The target was a MerR family transcriptional regulator.

Target sequence: MIPDQNGPATPDGADKFDDEHYPAYTMGRAADMLGTTQGFLRSLDEAGLITPQRSAGGHRRYSRYQLRLAARARELVDQGTAVEAACRIVTLEDQLREAQRVNAELRADD

Starting minibinder sequence: LLEGLQPYGKMLEKLLKVVKGGAKLSKMAIQILKDAAEPLRPIKSESKDPAVRAQSQKNIDLIEEIVATAES

Co-folded model of the target and the binder:
């Protein structure tokens, strides 16, 4: 049973399948979870950091992965980094993390 | 490994342009960039693939220029 949007989301993501890229969260829910505004989330879409999928009704839907990136970008912006720069830095961090994960998998195949 | 380094370099080029255009970086953002350079240094000096060494050096140079520009 999918939880009510007005209540807490499933805390461990069990009904979200472990897929962090599944677009589970509305813009309003995402902004609330991050303690930010819908305007901020829209600015991240405009800067190209986060391009949310659209529901059947045309509403933006965000994944756990996208929320993690948005939270990181907000931290940088709150500390004085321009939004466009923050978006690029978060993208770079994420790309580095992915490359390190791939390297670990290649070593495991030895 | 090179496949991860090339998109990284392209994003660093974009970031450098934004910072040279006046975009501010917080101390946190600068520290993230400095930390990101550290894993690249052994790759630059130790990788047996010349393309990987060259791309790592380019990425390090870009990071250092971004930081220097932001701190000036």
């Amino acid at each position: 049973m999918i939880p009510d949007q007005n209540g807490p989301a499933t805390p461990d993501g069990a009904d979200k399948f472990d897929d962090e890229h599944y677009p589970a969260y509305t813009m309003g829910r995402a902004a609330d979870m991050l303690g930010t505004t819908q305007g901020f989330l829209r600015s991240l879409d405009e800067a190209g950091l986060i391009t949310p999928q659209r529901s059947a009704g045309g509403h933006r839907r965000y994944s756990r992965y996208q929320l993690r990136l948005a939270a990181r970008a907000r931290e940088l912006v709150d500390q004085g980094t321009a939004v466009e720069a923050a978006c690029r830095i978060v993208t770079l961090e994420d790309q580095l993390r992915e490359a390190q994960r791939v390297n670990a998998e290649l070593r495991a195949d030895d | 490994l090179l496949e991860g380094l090339q998109p990284y370099g392209k994003m660093l080029e974009k970031l450098l342009k934004v910072v040279k255009g006046g975009a501010k970086l917080s101390k946190m953002a600068i520290q993230i960039l400095k930390d990101a350079a550290e894993p690249l240094r052994p790759i630059k000096s130790e990788s047996k693939d010349p393309a990987v060494r060259a791309q790592s050096q380019k990425n390090i140079d870009l990071i250092e220029e971004i930081v220097a520009t932001a701190e000036s």

All structures and effects on binding described here were predicted by computation, and none was measured.

## Candidate 1: Lys14Glu

The starting design was the first template. In its first helix, Lys14, which lay against target Arg88, became glutamate. The candidate ranked about the same, and lysine was kept. Glu14 only grazed Arg88 and formed no salt bridge, which may explain why the complementary charge brought no benefit.

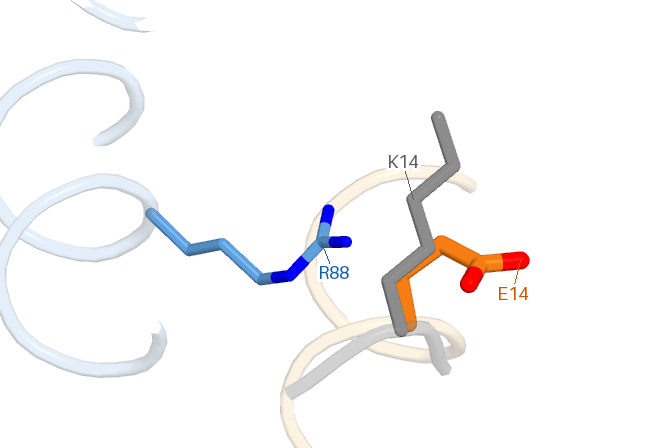
Lys14Glu beside target Arg88, with the old side chain in gray, the new one in orange and the target in blue. The close-ups each come from a single predicted structure, whose polar contacts are dashed; only those that persist from model to model count as bonds in the text.

## Candidate 2: Leu25His

Histidine replaced Leu25, a binder loop residue in light contact with target Gly80, Thr81, Ala85 and Ile89. The substitution was predicted to weaken binding and was dropped. The complex could not be modelled reliably, leaving the new contacts unknown, but a polar ring may suit this largely nonpolar patch poorly.

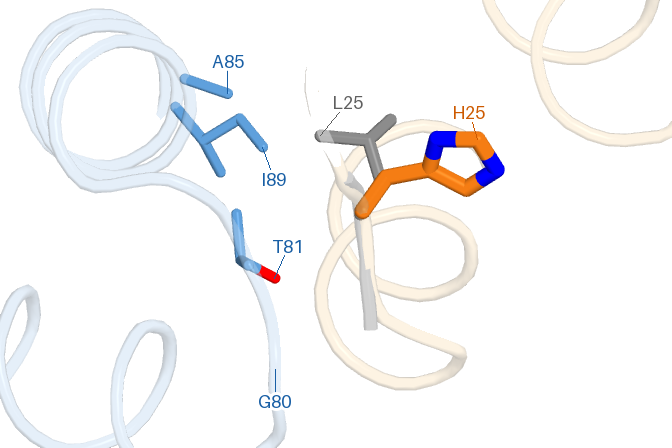
Leu25His with target Gly80, Thr81, Ala85 and Ile89.

## Candidate 3: Tyr8Gln

Tyr8, in the binder's first helix, rested on target Leu92 and Gln95 and was changed to glutamine. Predicted binding was essentially unchanged, so the template stood. Gln8 retained only the contact with Leu92, suggesting that the aromatic ring contributed little.

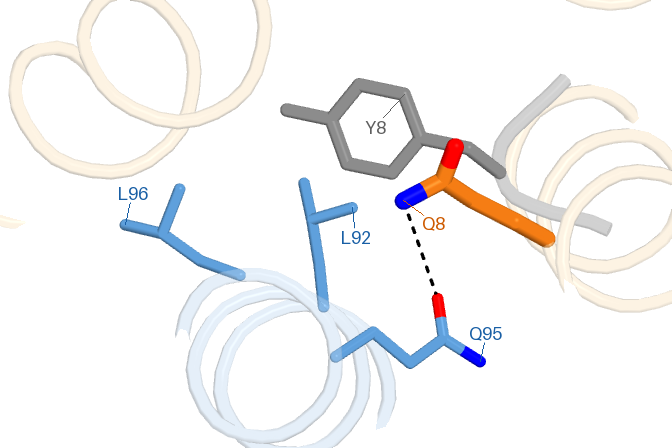
Tyr8Gln with target Leu92, Gln95 and Leu96.

## Candidate 4: Met11Glu

One helical turn along, glutamate replaced binder Met11, which touched target Arg88, Thr91 and Leu92. This candidate was predicted to bind better and became the template.

Glu11 formed a salt bridge with Arg88 while still lying against Thr91 and Leu92. The charge pair probably accounted for the gain, and the contrast with Lys14Glu suggests that an acid needs the right placement to engage this arginine. Elsewhere, binder Tyr8 gained a backbone hydrogen bond to target Gln95, and binder Val18 met target Ala85.

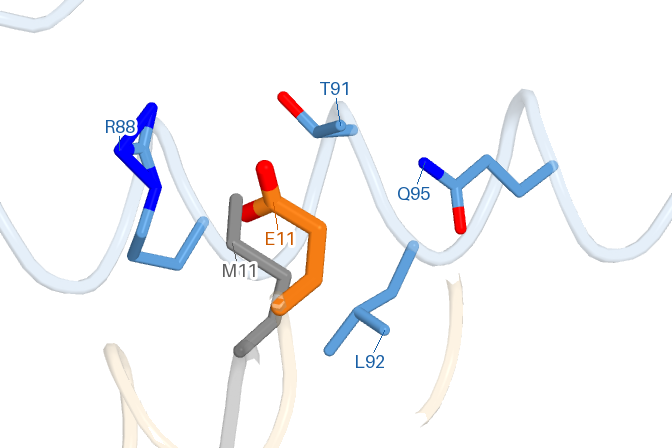
Met11Glu with target Arg88, Thr91, Leu92 and Gln95.

## Candidate 5: Leu15Val

Leu15 reached from the binder's first helix to target Ala85, Arg88 and Ile89. Shortening it to valine was predicted to impair binding, and leucine stayed. Val15 held only the Arg88 contact, and the hydrogen bond from binder Tyr8 disappeared. Although binder Leu33 now met Ile89, the shorter side chain probably left the hydrophobic patch underfilled.

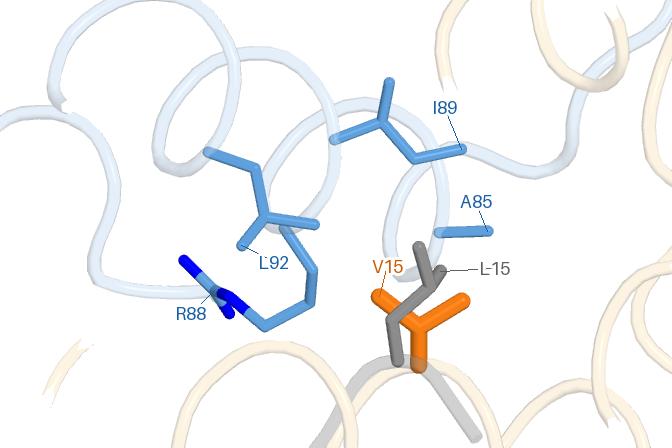
Leu15Val with target Ala85, Arg88, Ile89 and Leu92.

## Candidate 6: Lys24Gly

In the binder's loop, glycine replaced Lys24, whose backbone was hydrogen-bonded to that of target Ala82. The ranking hardly moved, and the template was retained. Gly24 made the same bond, as is reasonable for an interaction that uses no side-chain atoms.

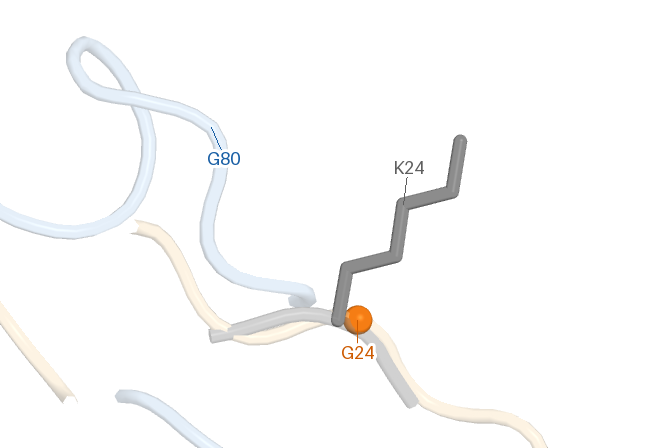
Lys24Gly near target Gly80.

## Candidate 7: Met28Phe

Met28, in the binder's second helix, lay across target Glu75, Leu76 and Gln79. With phenylalanine there, the candidate ranked level with the template and was not adopted. The ring touched Leu76 and Gln79 but not Glu75, and binder Ser26 lost its contact with Gln79. Apparently the exact fit here mattered little.

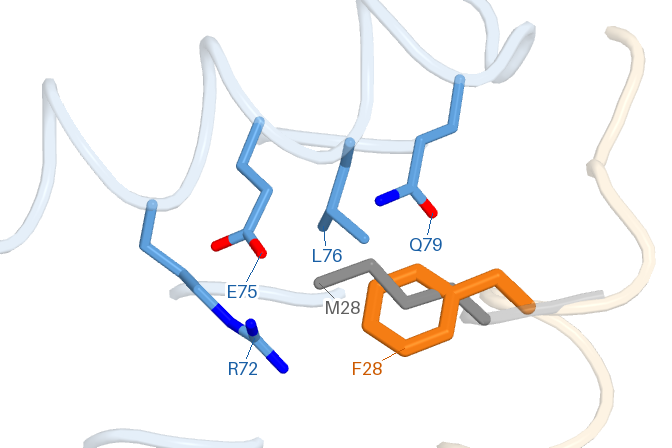
Met28Phe with target Arg72, Glu75, Leu76 and Gln79.

## Candidate 8: Leu25Glu

Binder Leu25, which brushed target Thr81, Ala85 and Ile89 in the template, became glutamate. The candidate ranked worse and was set aside. Glu25 skimmed the same residues and target Gly80, so the contacts alone did not explain the loss. Together with the histidine result, it suggested that a hydrophobic residue here supports the loop's shape or avoids the cost of burying a polar group.

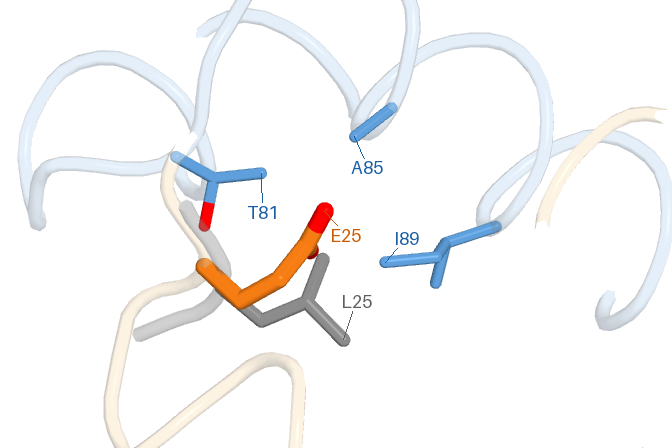
Leu25Glu with target Thr81, Ala85 and Ile89.

## Candidate 9: Tyr8Ala

Alanine replaced binder Tyr8, which contacted target Leu92 and Gln95 and made a backbone hydrogen bond to the latter. The candidate was predicted to bind about equally well, and tyrosine remained. Ala8 preserved the bond and touched target Leu96, while other contacts were gained and lost along the interface. As with glutamine, the ring seemed dispensable.

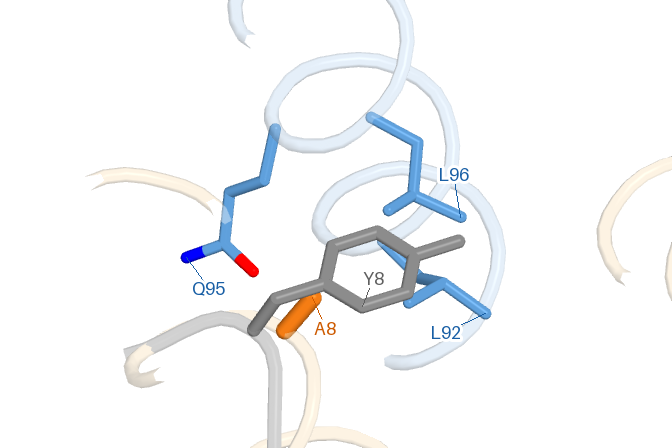
Tyr8Ala with target Leu92, Gln95 and Leu96.

## Candidate 10: Ala23Val

Ala23, a binder loop residue in marginal contact with target Ala82 and Ala85, was enlarged to valine. Weaker binding was predicted, and the substitution was discarded. Val23 made similarly faint contacts, but binder Lys14 now sat near the like charge of target Arg88, and binder Tyr8 lost its hydrogen bond. The branched side chain may have shifted how the binder was seated.

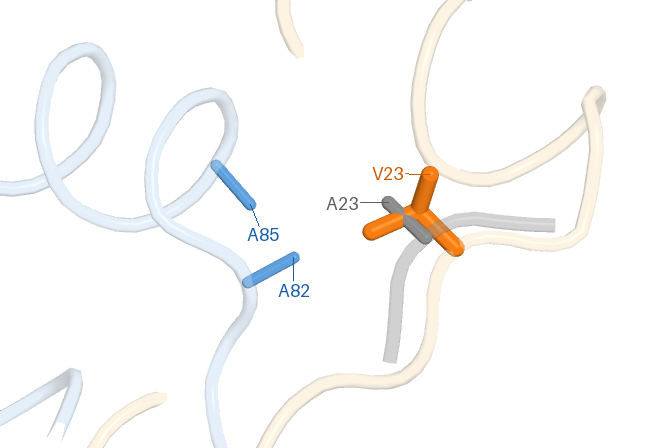
Ala23Val with target Ala82 and Ala85.

## Candidate 11: Met28Lys

Lysine took the place of binder Met28, which touched target Glu75, Leu76 and Gln79. The candidate ranked neither better nor worse, leaving the template unchanged. Lys28 kept the Gln79 contact and approached the positive charge of target Arg72. Tolerance of both a ring and a charge suggested a permissive, perhaps partly solvated position.

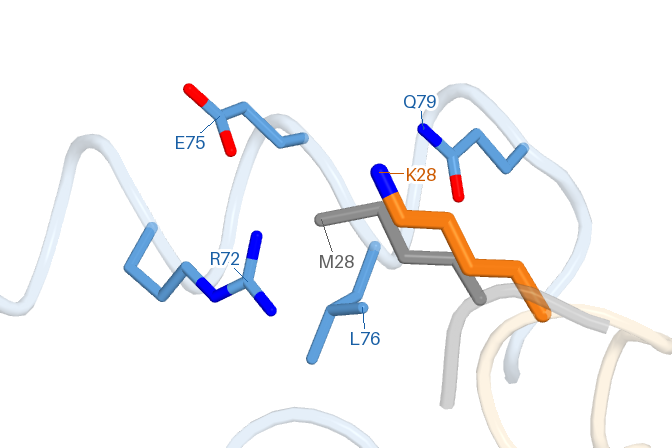
Met28Lys with target Arg72, Glu75, Leu76 and Gln79.

## Candidate 12: Ser26Thr

Ser26, in the binder's loop, nestled against target Gln79 and Gly80 and made backbone and side-chain hydrogen bonds to target Thr81. Threonine in its place was predicted to weaken binding and was not kept. Thr26 preserved all these interactions, although binder Met28 lost touch with target Glu75. The contacts offered no clear explanation, but the added methyl group may have crowded the loop.

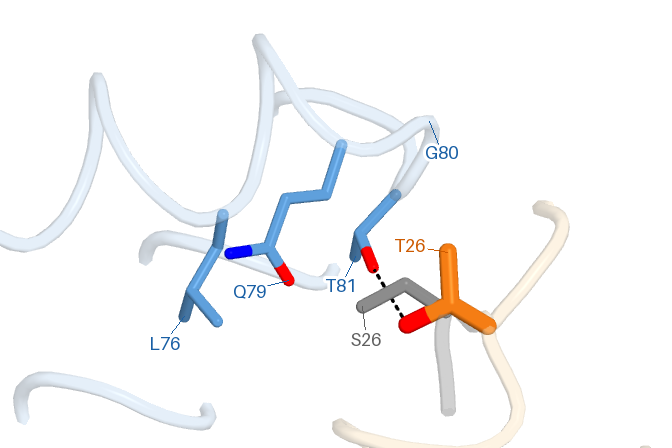
Ser26Thr with target Leu76, Gln79, Gly80 and Thr81.

## Candidate 13: Ala29Glu

In the binder's second helix, Ala29 sat against target Thr81 and was exchanged for glutamate. The candidate was predicted to bind worse, so alanine stayed.

Glu29 touched target Leu76, Thr81 and Ile89 and hydrogen-bonded to Thr81. However, binder Lys24 lost its backbone bond to target Ala82, and binder Ser26 parted from target Gln79 and Gly80. A long, charged side chain among hydrophobic neighbours probably displaced the loop, costing more than the new contacts returned.

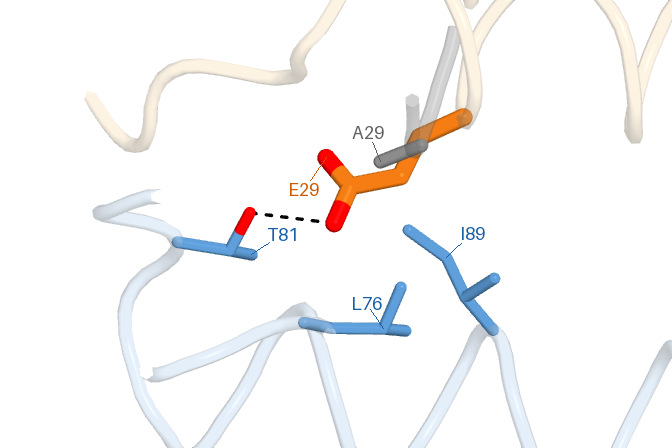
Ala29Glu with target Leu76, Thr81 and Ile89.

## Candidate 14: Gly4Ile

Isoleucine replaced Gly4, which lay early in the binder's first helix and had no consistent contact with the target. The substitution was predicted to strengthen binding and joined Glu11 in the template.

Ile4 settled against target Glu98, Ala99 and Val102, and binder Leu1 gained contacts with target Ala99, Val102 and Asn103, although binder Tyr8 lost its hydrogen bond. The benefit probably came from covering more nonpolar surface, and replacing a flexible glycine may also have steadied the helix.

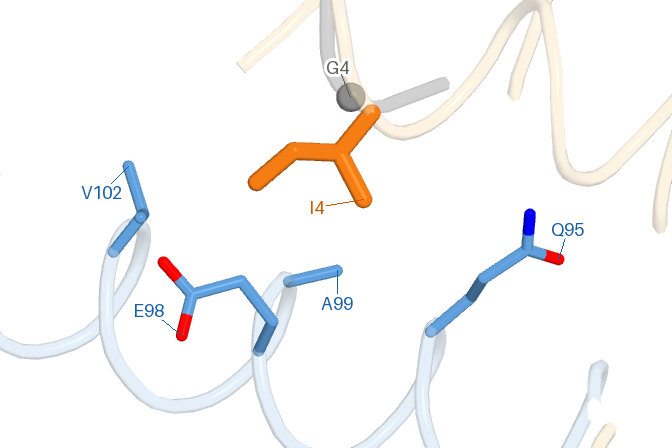
Gly4Ile with target Gln95, Glu98, Ala99 and Val102.

## Candidate 15: Glu38Ala

Glu38, in the binder's second helix, made no persistent contact with the target and became alanine. Predicted binding stayed much the same, as did the template. Ala38 was equally uninvolved, consistent with a position outside the interface.

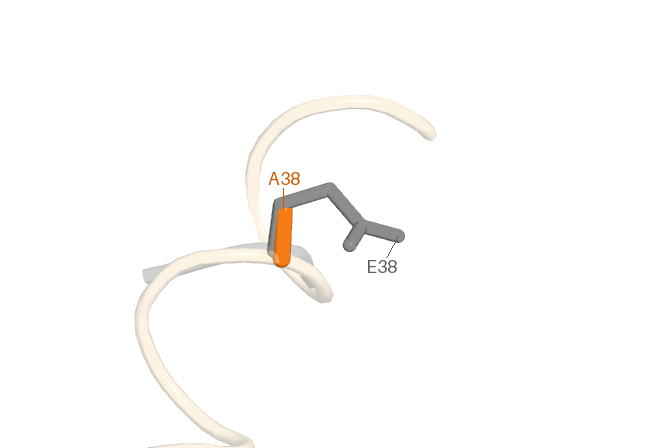
Glu38Ala, with no target residue near enough to be drawn.

## Candidate 16: Pro7Ile

Pro7, in the binder's first helix, grazed target Gln95 and was changed to isoleucine. The candidate ranked on a par with the template and was not carried forward. Ile7 likewise scarcely reached Gln95. Binder Ile43 gained a contact with target Gln100 while binder Ile4 lost one with target Glu98, changes that may have offset each other.

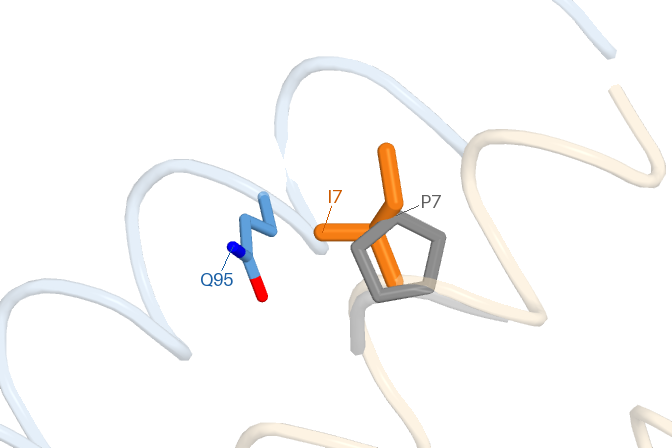
Pro7Ile beside target Gln95.

## The best design and the target's preferences

Candidate 14, carrying Met11Glu and Gly4Ile, was the best overall and ranked far better than the starting design.

Its sequence: LLEILQPYGKELEKLLKVVKGGAKLSKMAIQILKDAAEPLRPIKSESKDPAVRAQSQKNIDLIEEIVATAES

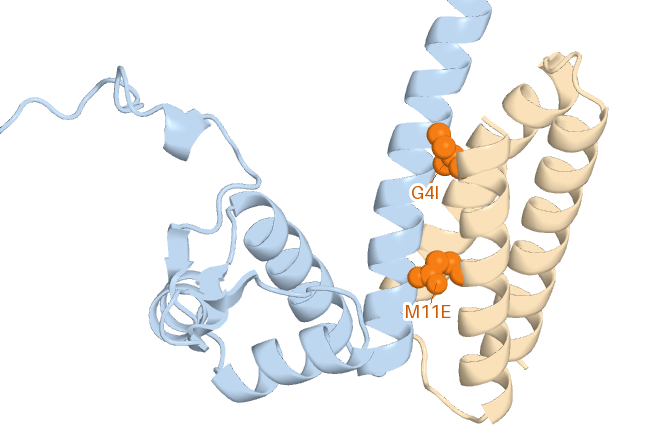
The whole final complex, with the target in pale blue, the binder in pale orange and the substituted side chains, Ile4 and Glu11, as orange spheres.

On the binder's first helix, the predictions favored a hydrophobic side chain at position 4 against target Ala99 and Val102, an acid at position 11 paired with target Arg88, and leucine's reach at position 15 toward target Ala85 and Ile89. Around the target's Gly80 to Ala82 loop, they favored hydrophobic Leu25, hydrogen-bonding Ser26 and small alanines at positions 23 and 29 of the binder.

Binder positions 7, 8, 14, 24, 28 and 38 tolerated the substitutions tried. The final model also placed binder Ile32 against target Ile89 and binder Glu46 in a salt bridge with target Arg107, but neither position was varied. The predictions argued against shortening binder Leu15, making position 25 polar, or adding bulk at positions 23, 26 and 29, even where a larger residue offered new contacts.